Scientist: The target is a bacterial acetyltransferase: MATVLIEKRATVSQGAHLCAGTHDINDPTHPLVTRPISIGQSAWIAAEAFVGPGVTIARSTVVGARAVVFRDTEEFGVYTGNPAKLVKHRDRASAESTDG

The starting nanobody, numbered sequentially rather than by an antibody scheme, is: QVQLQESGGGLVQPGGSLRLSCAASGSTSSIYMEGWYRQAPGKQRELVAAIFDGYLPYYADSVKGRFTISRDNAKNTVYLQMNSLKPEDTAVYYCTAILYYDRDDYWGQGTQVTVSS

Predicted complex (target, then binder):
Amino acid sequence: MATVLIEKRATVSQGAHLCAGTHDINDPTHPLVTRPISIGQSAWIAAEAFVGPGVTIARSTVVGARAVVFRDTEEFGVYTGNPAKLVKHRDRASAESTDG
Amino acid sequence: QVQLQESGGGLVQPGGSLRLSCAASGSTSSIYMEGWYRQAPGKQRELVAAIFDGYLPYYADSVKGRFTISRDNAKNTVYLQMNSLKPEDTAVYYCTAILYYDRDDYWGQGTQVTVSS
Repeated sequence: MATVLIEKRATVSQGAHLCAGTHDINDPTHPLVTRPISIGQSAWIAAEAFVGPGVTIARSTVVGARAVVFRDTEEFGVYTGNPAKLVKHRDRASAESTDG
Repeated sequence: QVQLQESGGGLVQPGGSLRLSCAASGSTSSIYMEGWYRQAPGKQRELVAAIFDGYLPYYADSVKGRFTISRDNAKNTVYLQMNSLKPEDTAVYYCTAILYYDRDDYWGQGTQVTVSS
């Protein structure tokens, strides 16, 4: 049962937490509750970062060390902080050459 | 357009318990995440526990088995039951909410938890 999709050339670093789901412990009659996470092509999830349930990390996103991401990201975005915010975009020409 | 009000902090001895409450008001129908952060003096703010979509819990490793997050949907209130408290749990605890379709994050004012002999 796949709850995390990691696309080509994506990097998920040491200690990163991809929080995709669990059973609802407050309602045992509900089925398994999952919110799939998708890590786009060439995205980089740095050390000890956290990605919340159902979040799409767009291609070529950088999630900084210890950043905590609760929202879908923009392609080529650099996200830092807890909760994480977009702080800049990568240079697309440079980032695209590394995708290739 | 969501207001969060924390309560329940205080001074407690090691091994003791506290229950934090976070009452939400305003436009609460599209909440993705409600959670508790804490920040000790001189330290970075850290996520302690969260409840996603009103059902799915998450706990930091440092509090697993000691803390329980829960939600009373009728009261729009999230609770953090903190058991077996340790001096390292001393911090200001902040309630937060993140909505699906609103770019703003919402925060309470913070409530002090002090665990000491």

How does it sit?

Colleague: Binder Tyr32 and Phe52 cover a hydrophobic target patch around Pro53 and Phe70. CDR2 extends toward target Asp24 and Arg35, acidic CDR3 residues meet target Arg71 and Lys85, and the framework rests against target Asn82 and Pro83. All the structures and outcomes here are computed, not measured.

Scientist: What does Y32R/D104G do? Tyr32 lies against target Pro53 and Phe70, hydrogen-bonding to the proline's backbone, while Asp104 makes a backbone hydrogen bond with target Arg71.

Colleague: It is predicted to impair binding severely, and no reliable pose emerges. Arginine may suit the hydrophobic patch poorly, though glycine could also loosen CDR3.

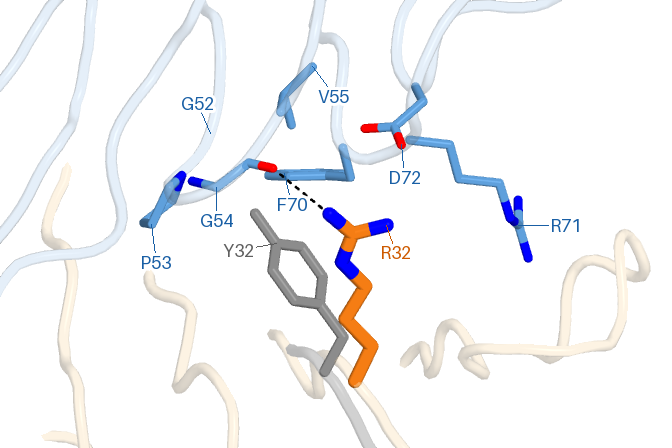
Y32R near target Pro53 and Phe70, with the old side chain gray, the new one orange and target residues blue. The close-ups each come from a single predicted structure, whose polar contacts are dashed; the text follows the consensus of the predictions, so the two can differ.

Scientist: And Y32V/L56M/Y58W/R103Y? Besides Tyr32's patch, this involves target Gly21, Thr22 and Pro53 under Leu56, and His17, Cys19 and Phe50 under Tyr58. Arg103 only grazes the target.

Colleague: The variant is far less likely to bind, by the model, and its placement is uncertain. Valine lacks tyrosine's ring and hydroxyl, but any of these swaps could contribute.

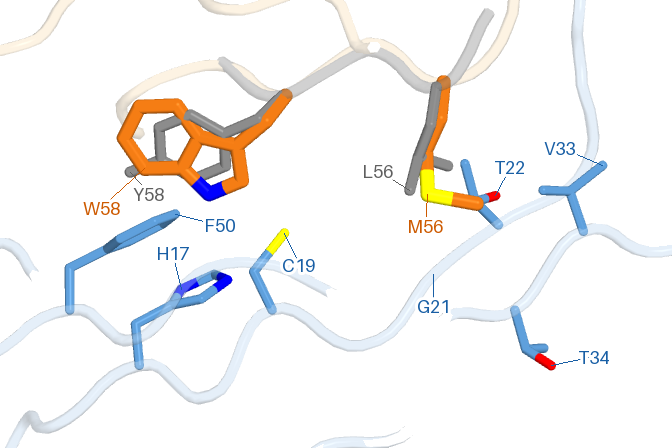
L56M and Y58W, overlaid on the template's pose, near target Thr22 and Phe50.

Scientist: What about Y55R/Y58L? Tyr55 rests on target Asp24, and Tyr58 on His17, Cys19 and Phe50.

Colleague: It is predicted to bind worse. Arg55 gains a salt bridge to target Asp24 and a backbone bond to Ile25, but Leu58 keeps only Phe50. Binder Phe52 also loses target Phe50, so lost packing may outweigh the polar gains.

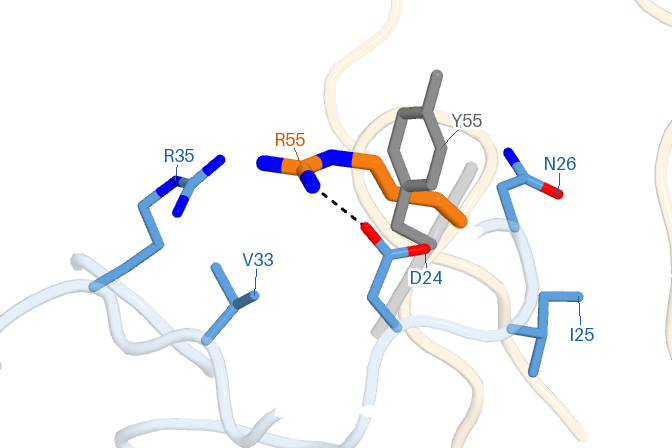
Y55R beside target Asp24 and Ile25.

Scientist: In T28I/M33L/D53S/P57K, Met33 touches target Phe70 and Asp53 pairs with target Arg35. Thr28 and Pro57 have no lasting contacts.

Colleague: The predicted effect is negative. Leu33 still reaches the target's Phe70, but neutral Ser53 gives up the salt bridge, a plausible cause.

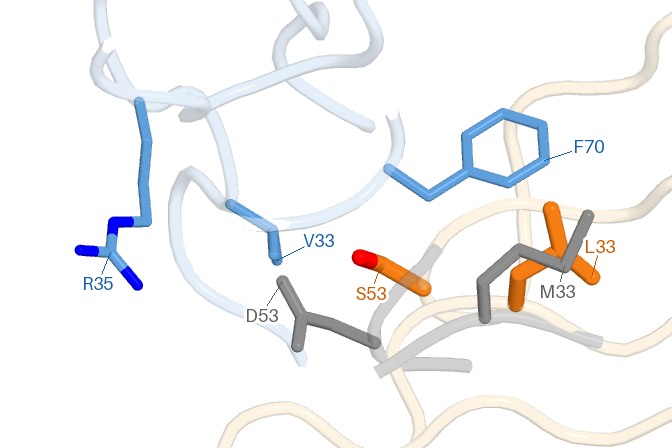
D53S and M33L with target Arg35 and Phe70.

Scientist: How does F52G/D102P fare? Phe52 spans target Phe50, Pro53 and Phe70, and Asp102 has a backbone bond to target Arg71.

Colleague: Predicted binding is far worse, with no dependable pose. Glycine removes a central ring, and proline restricts the backbone and lacks an amide hydrogen. Either could matter.

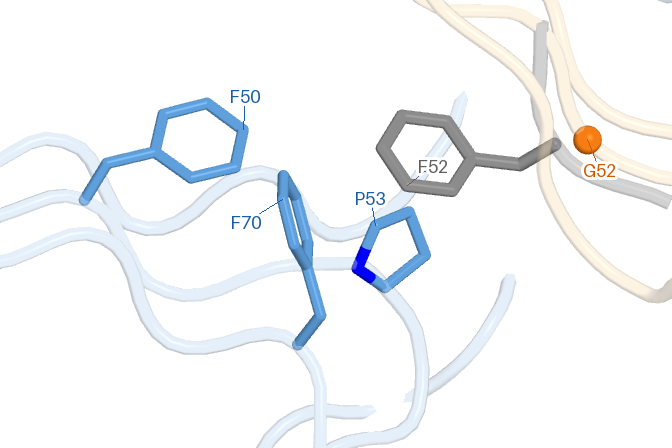
F52G, overlaid on the template's pose, beside target Phe50, Pro53 and Phe70.

Scientist: Take Y32A/Y55F/L56Y/D104K. The old residues meet the target at Pro53 and Phe70, at Asp24, around Gly21, and at Arg71, respectively.

Colleague: That is predicted to be very harmful, and the model cannot place it confidently. Alanine may leave the patch uncovered, while lysine brings positive charge toward the target's arginine.

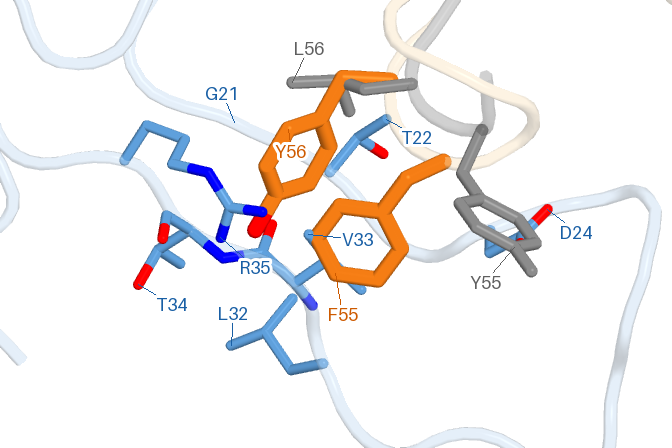
L56Y and Y55F, overlaid on the template's pose, near target Thr22 and Asp24.

Scientist: And Y32Q/P57L/Y58N/D104Y? Tyr32 and Tyr58 cover target Phe70 and Phe50, Asp104 bonds to target Arg71, and Pro57 makes no steady contact.

Colleague: The predicted effect is strongly negative, without a trustworthy pose. Trading rings for polar amides probably sacrifices hydrophobic packing.

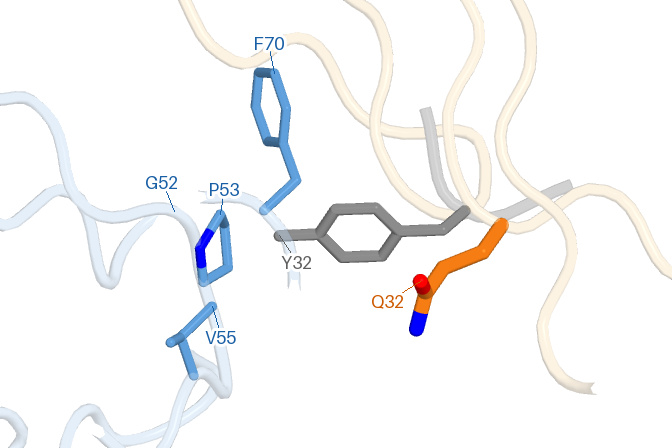
Y32Q near target Pro53 and Phe70.

Scientist: What of F52L/D105R? Phe52 sits on the hydrophobic patch, and Asp105 forms salt bridges with target Arg71 and Lys85.

Colleague: It is much less likely to bind, by the model, and finds no convincing placement. Arg105 would face like charges, and leucine may fill the patch less well than a ring.

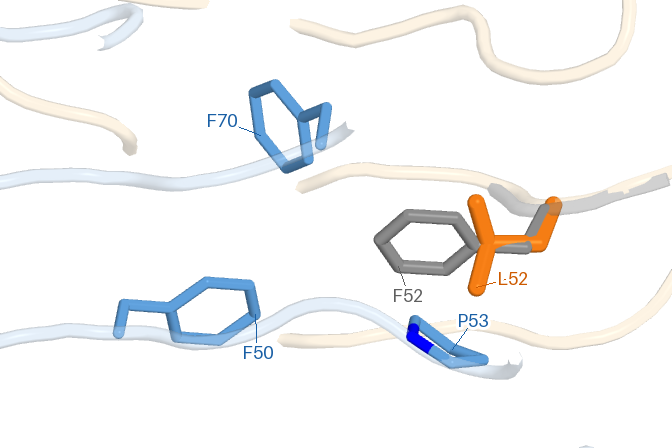
F52L, overlaid on the template's pose, beside target Phe50, Pro53 and Phe70.

Scientist: Consider Y55H/R103E. Tyr55 leans on target Asp24, and Arg103 just brushes target Arg71 and Lys85.

Colleague: This is predicted to improve binding, and it becomes the template. His55 hydrogen-bonds to target Asp24, touches Asn26 and makes a backbone bond with Ile25. Glu103 gains a backbone bond with target Lys85, and its charge should suit that basic area. Either swap could be responsible.

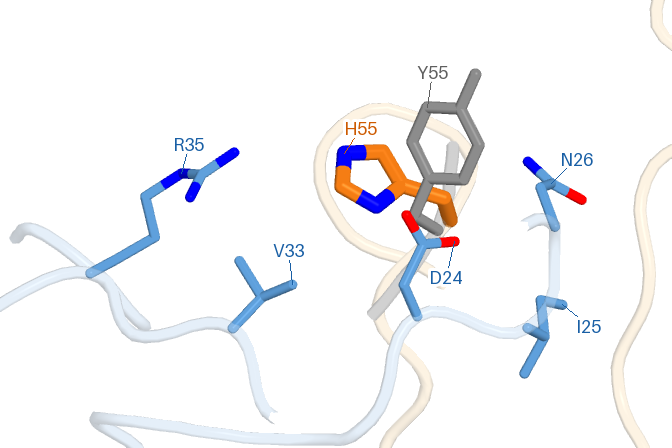
Y55H beside target Asp24, Ile25 and Asn26.

Scientist: From that template, what does L56I/I98V do? Leu56 now touches target Thr22, Asp24, Val33 and Arg35, and Ile98 touches target Phe70 and Pro83.

Colleague: It is predicted to be harmful. Ile56 keeps target Val33 but otherwise shifts to Gly21 and Pro53. The shorter Val98 loses target Pro83, which may weaken the packing.

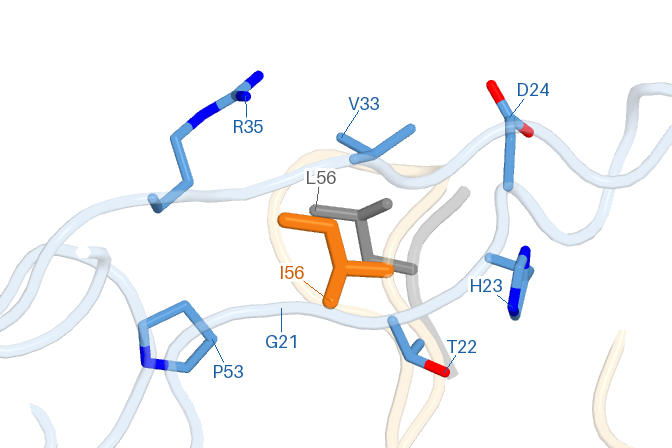
L56I among target Gly21, Val33 and Pro53.

Scientist: And D102G/D105N? Asp102 has its backbone bond to target Arg71, and Asp105 its salt bridges to Arg71 and Lys85.

Colleague: It is predicted to bind far worse. Gly102 keeps the backbone bond, and Asn105 hydrogen-bonds to target Arg71 and touches Pro83. The salt bridges are gone, however, suggesting that charge matters here.

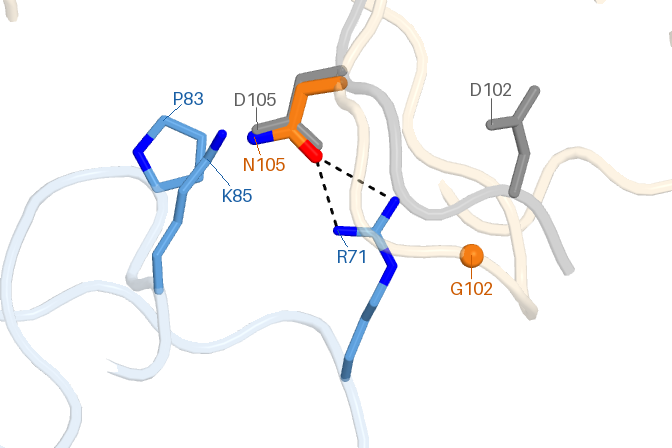
D105N and D102G near target Arg71 and Lys85.

Scientist: How about H55Y/P57K/Y58F/D104P? His55 bonds to target Asp24 and Ile25, Pro57 now meets Thr22 and Ile25, Tyr58 covers His17 and Phe50, and Asp104 bonds to Arg71.

Colleague: A large predicted loss follows. Tyr55 moves to target His30 and Val33, Phe58 keeps only Phe50, and Lys57 and Pro104 make no stable contact. Disturbing CDR2 and CDR3 together may be too costly.

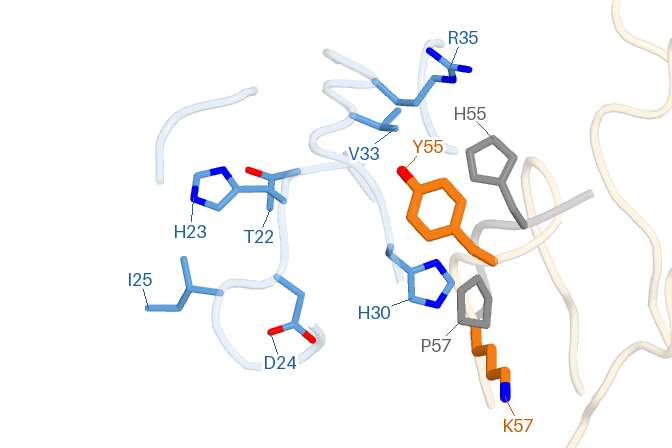
H55Y and P57K near target Asp24, Ile25 and His30.

Scientist: What happens with L56I/P57K/Y58H/Y101G? Leu56 and Pro57 lie along the target loop around Thr22, Tyr58 covers target His17 and Phe50, and Tyr101 has no regular contact.

Colleague: The predicted effect is positive, so this becomes the template. Ile56 meets target Gly21, Arg35 and Pro53, and His58 keeps Phe50, while Lys57 and Gly101 hold no steady contact. His55 trades target Asp24 and Ile25 for Val33. These contacts don't readily explain the gain, and L56I and P57K also appear in variants that fare worse.

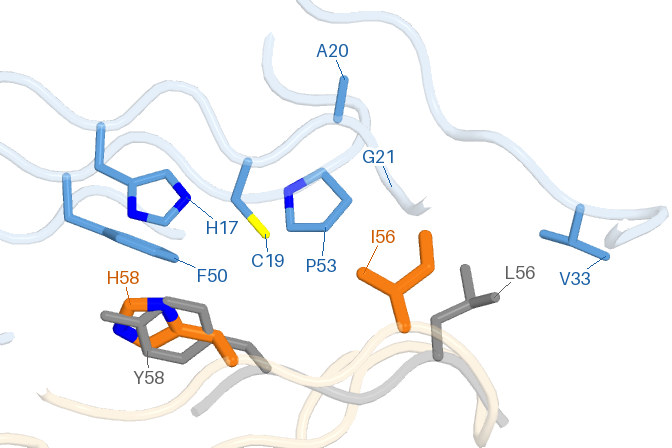
L56I and Y58H near target Gly21, Phe50 and Pro53.

Scientist: On that background, what about Y32I/Y100D? Tyr32 holds target Pro53 and Phe70, while Tyr100 has no lasting contact.

Colleague: It is predicted to impair binding greatly. Neither new residue engages the target steadily, despite added packing elsewhere. Hydrophobicity alone seems insufficient at position 32, though Asp100 may contribute.

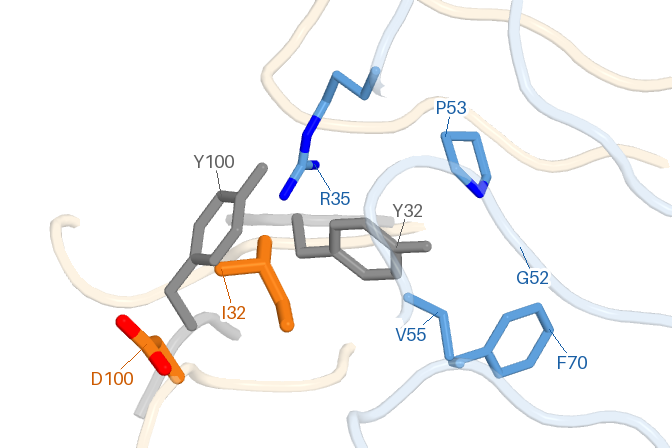
Y32I and Y100D with target Arg35, Pro53 and Phe70.

Scientist: And Y32M/F52L/H58Y/D105W? Tyr32 and Phe52 share the hydrophobic patch, His58 touches target Phe50, and Asp105 pairs with target Arg71 and Lys85.

Colleague: By the model, binding is far less likely, and no clear pose appears. Losing both central rings along with the acid probably removes too much.

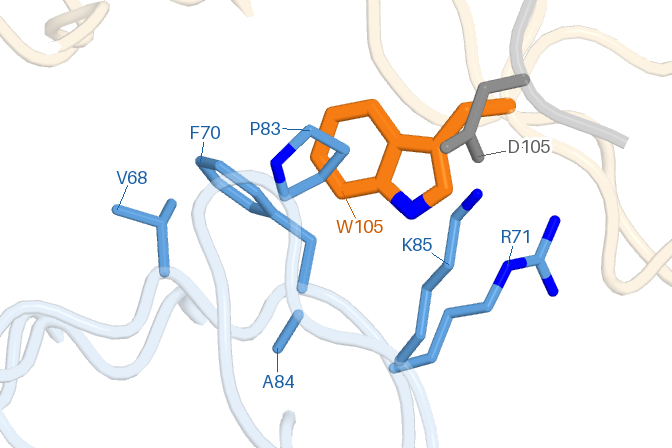
D105W near target Arg71, Pro83 and Lys85.

Scientist: What does Y32H/F52N/D53S/D102E do? Tyr32 and Phe52 cover target Pro53 and Phe70, Asp53 pairs with Arg35, and Asp102 bonds to Arg71.

Colleague: It is predicted to be severely harmful, leaving the pose unresolved. More polar residues on the patch and a missing acid are both plausible reasons.

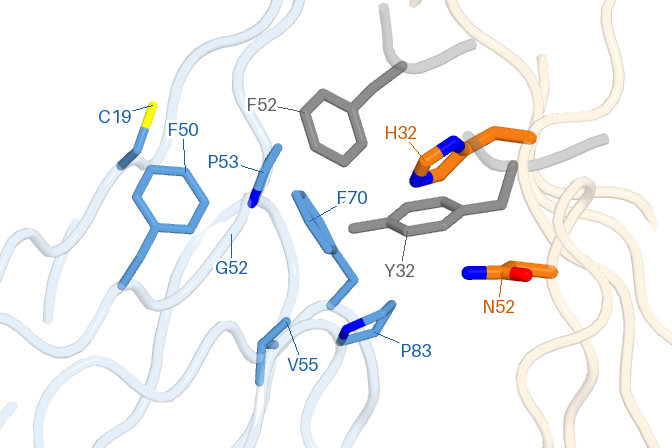
Y32H and F52N near target Phe50, Pro53 and Phe70.

Scientist: Which design is best overall?

Colleague: The one carrying Y55H/L56I/P57K/Y58H/Y101G/R103E: QVQLQESGGGLVQPGGSLRLSCAASGSTSSIYMEGWYRQAPGKQRELVAAIFDGHIKHYADSVKGRFTISRDNAKNTVYLQMNSLKPEDTAVYYCTAILYGDEDDYWGQGTQVTVSS

It is predicted to bind far better than the start, with moderate confidence in the interface.

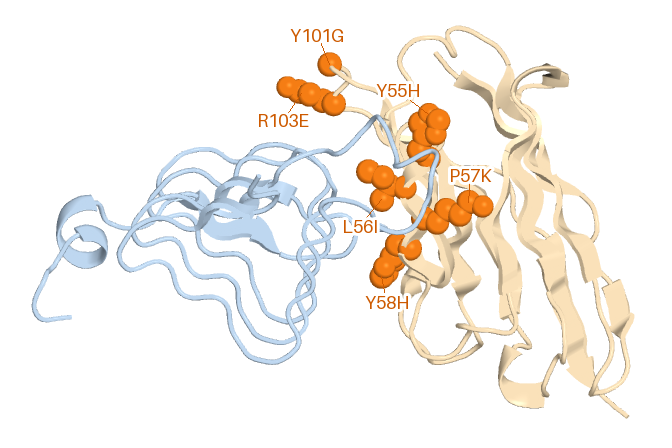
The final complex, with the target pale blue, the binder pale orange and side chains that differ from the start as orange spheres.

Scientist: So what does this target want from a binder?

Colleague: The predictions favor aromatic Tyr32 and Phe52 over the target's Pro53 and Phe70, supported by hydrophobic Met33 and Ile98. They favor acids facing its basic residues: Asp53 opposite Arg35, and Asp105 opposite Arg71 and Lys85, with binder Asp102 and Asp104 supplying backbone bonds. Binder Tyr37, Arg45 and Trp107, never varied, meet target Asn82 and Pro83.

Binder positions 55 to 58 leave more room for change, and the best design has histidines at 55 and 58 and a branched hydrophobic residue at 56. The predictions argue against shrinking the central rings or making them polar, and against neutralizing or reversing the contacting acids. Since swaps always come in groups, each single-position preference remains an inference.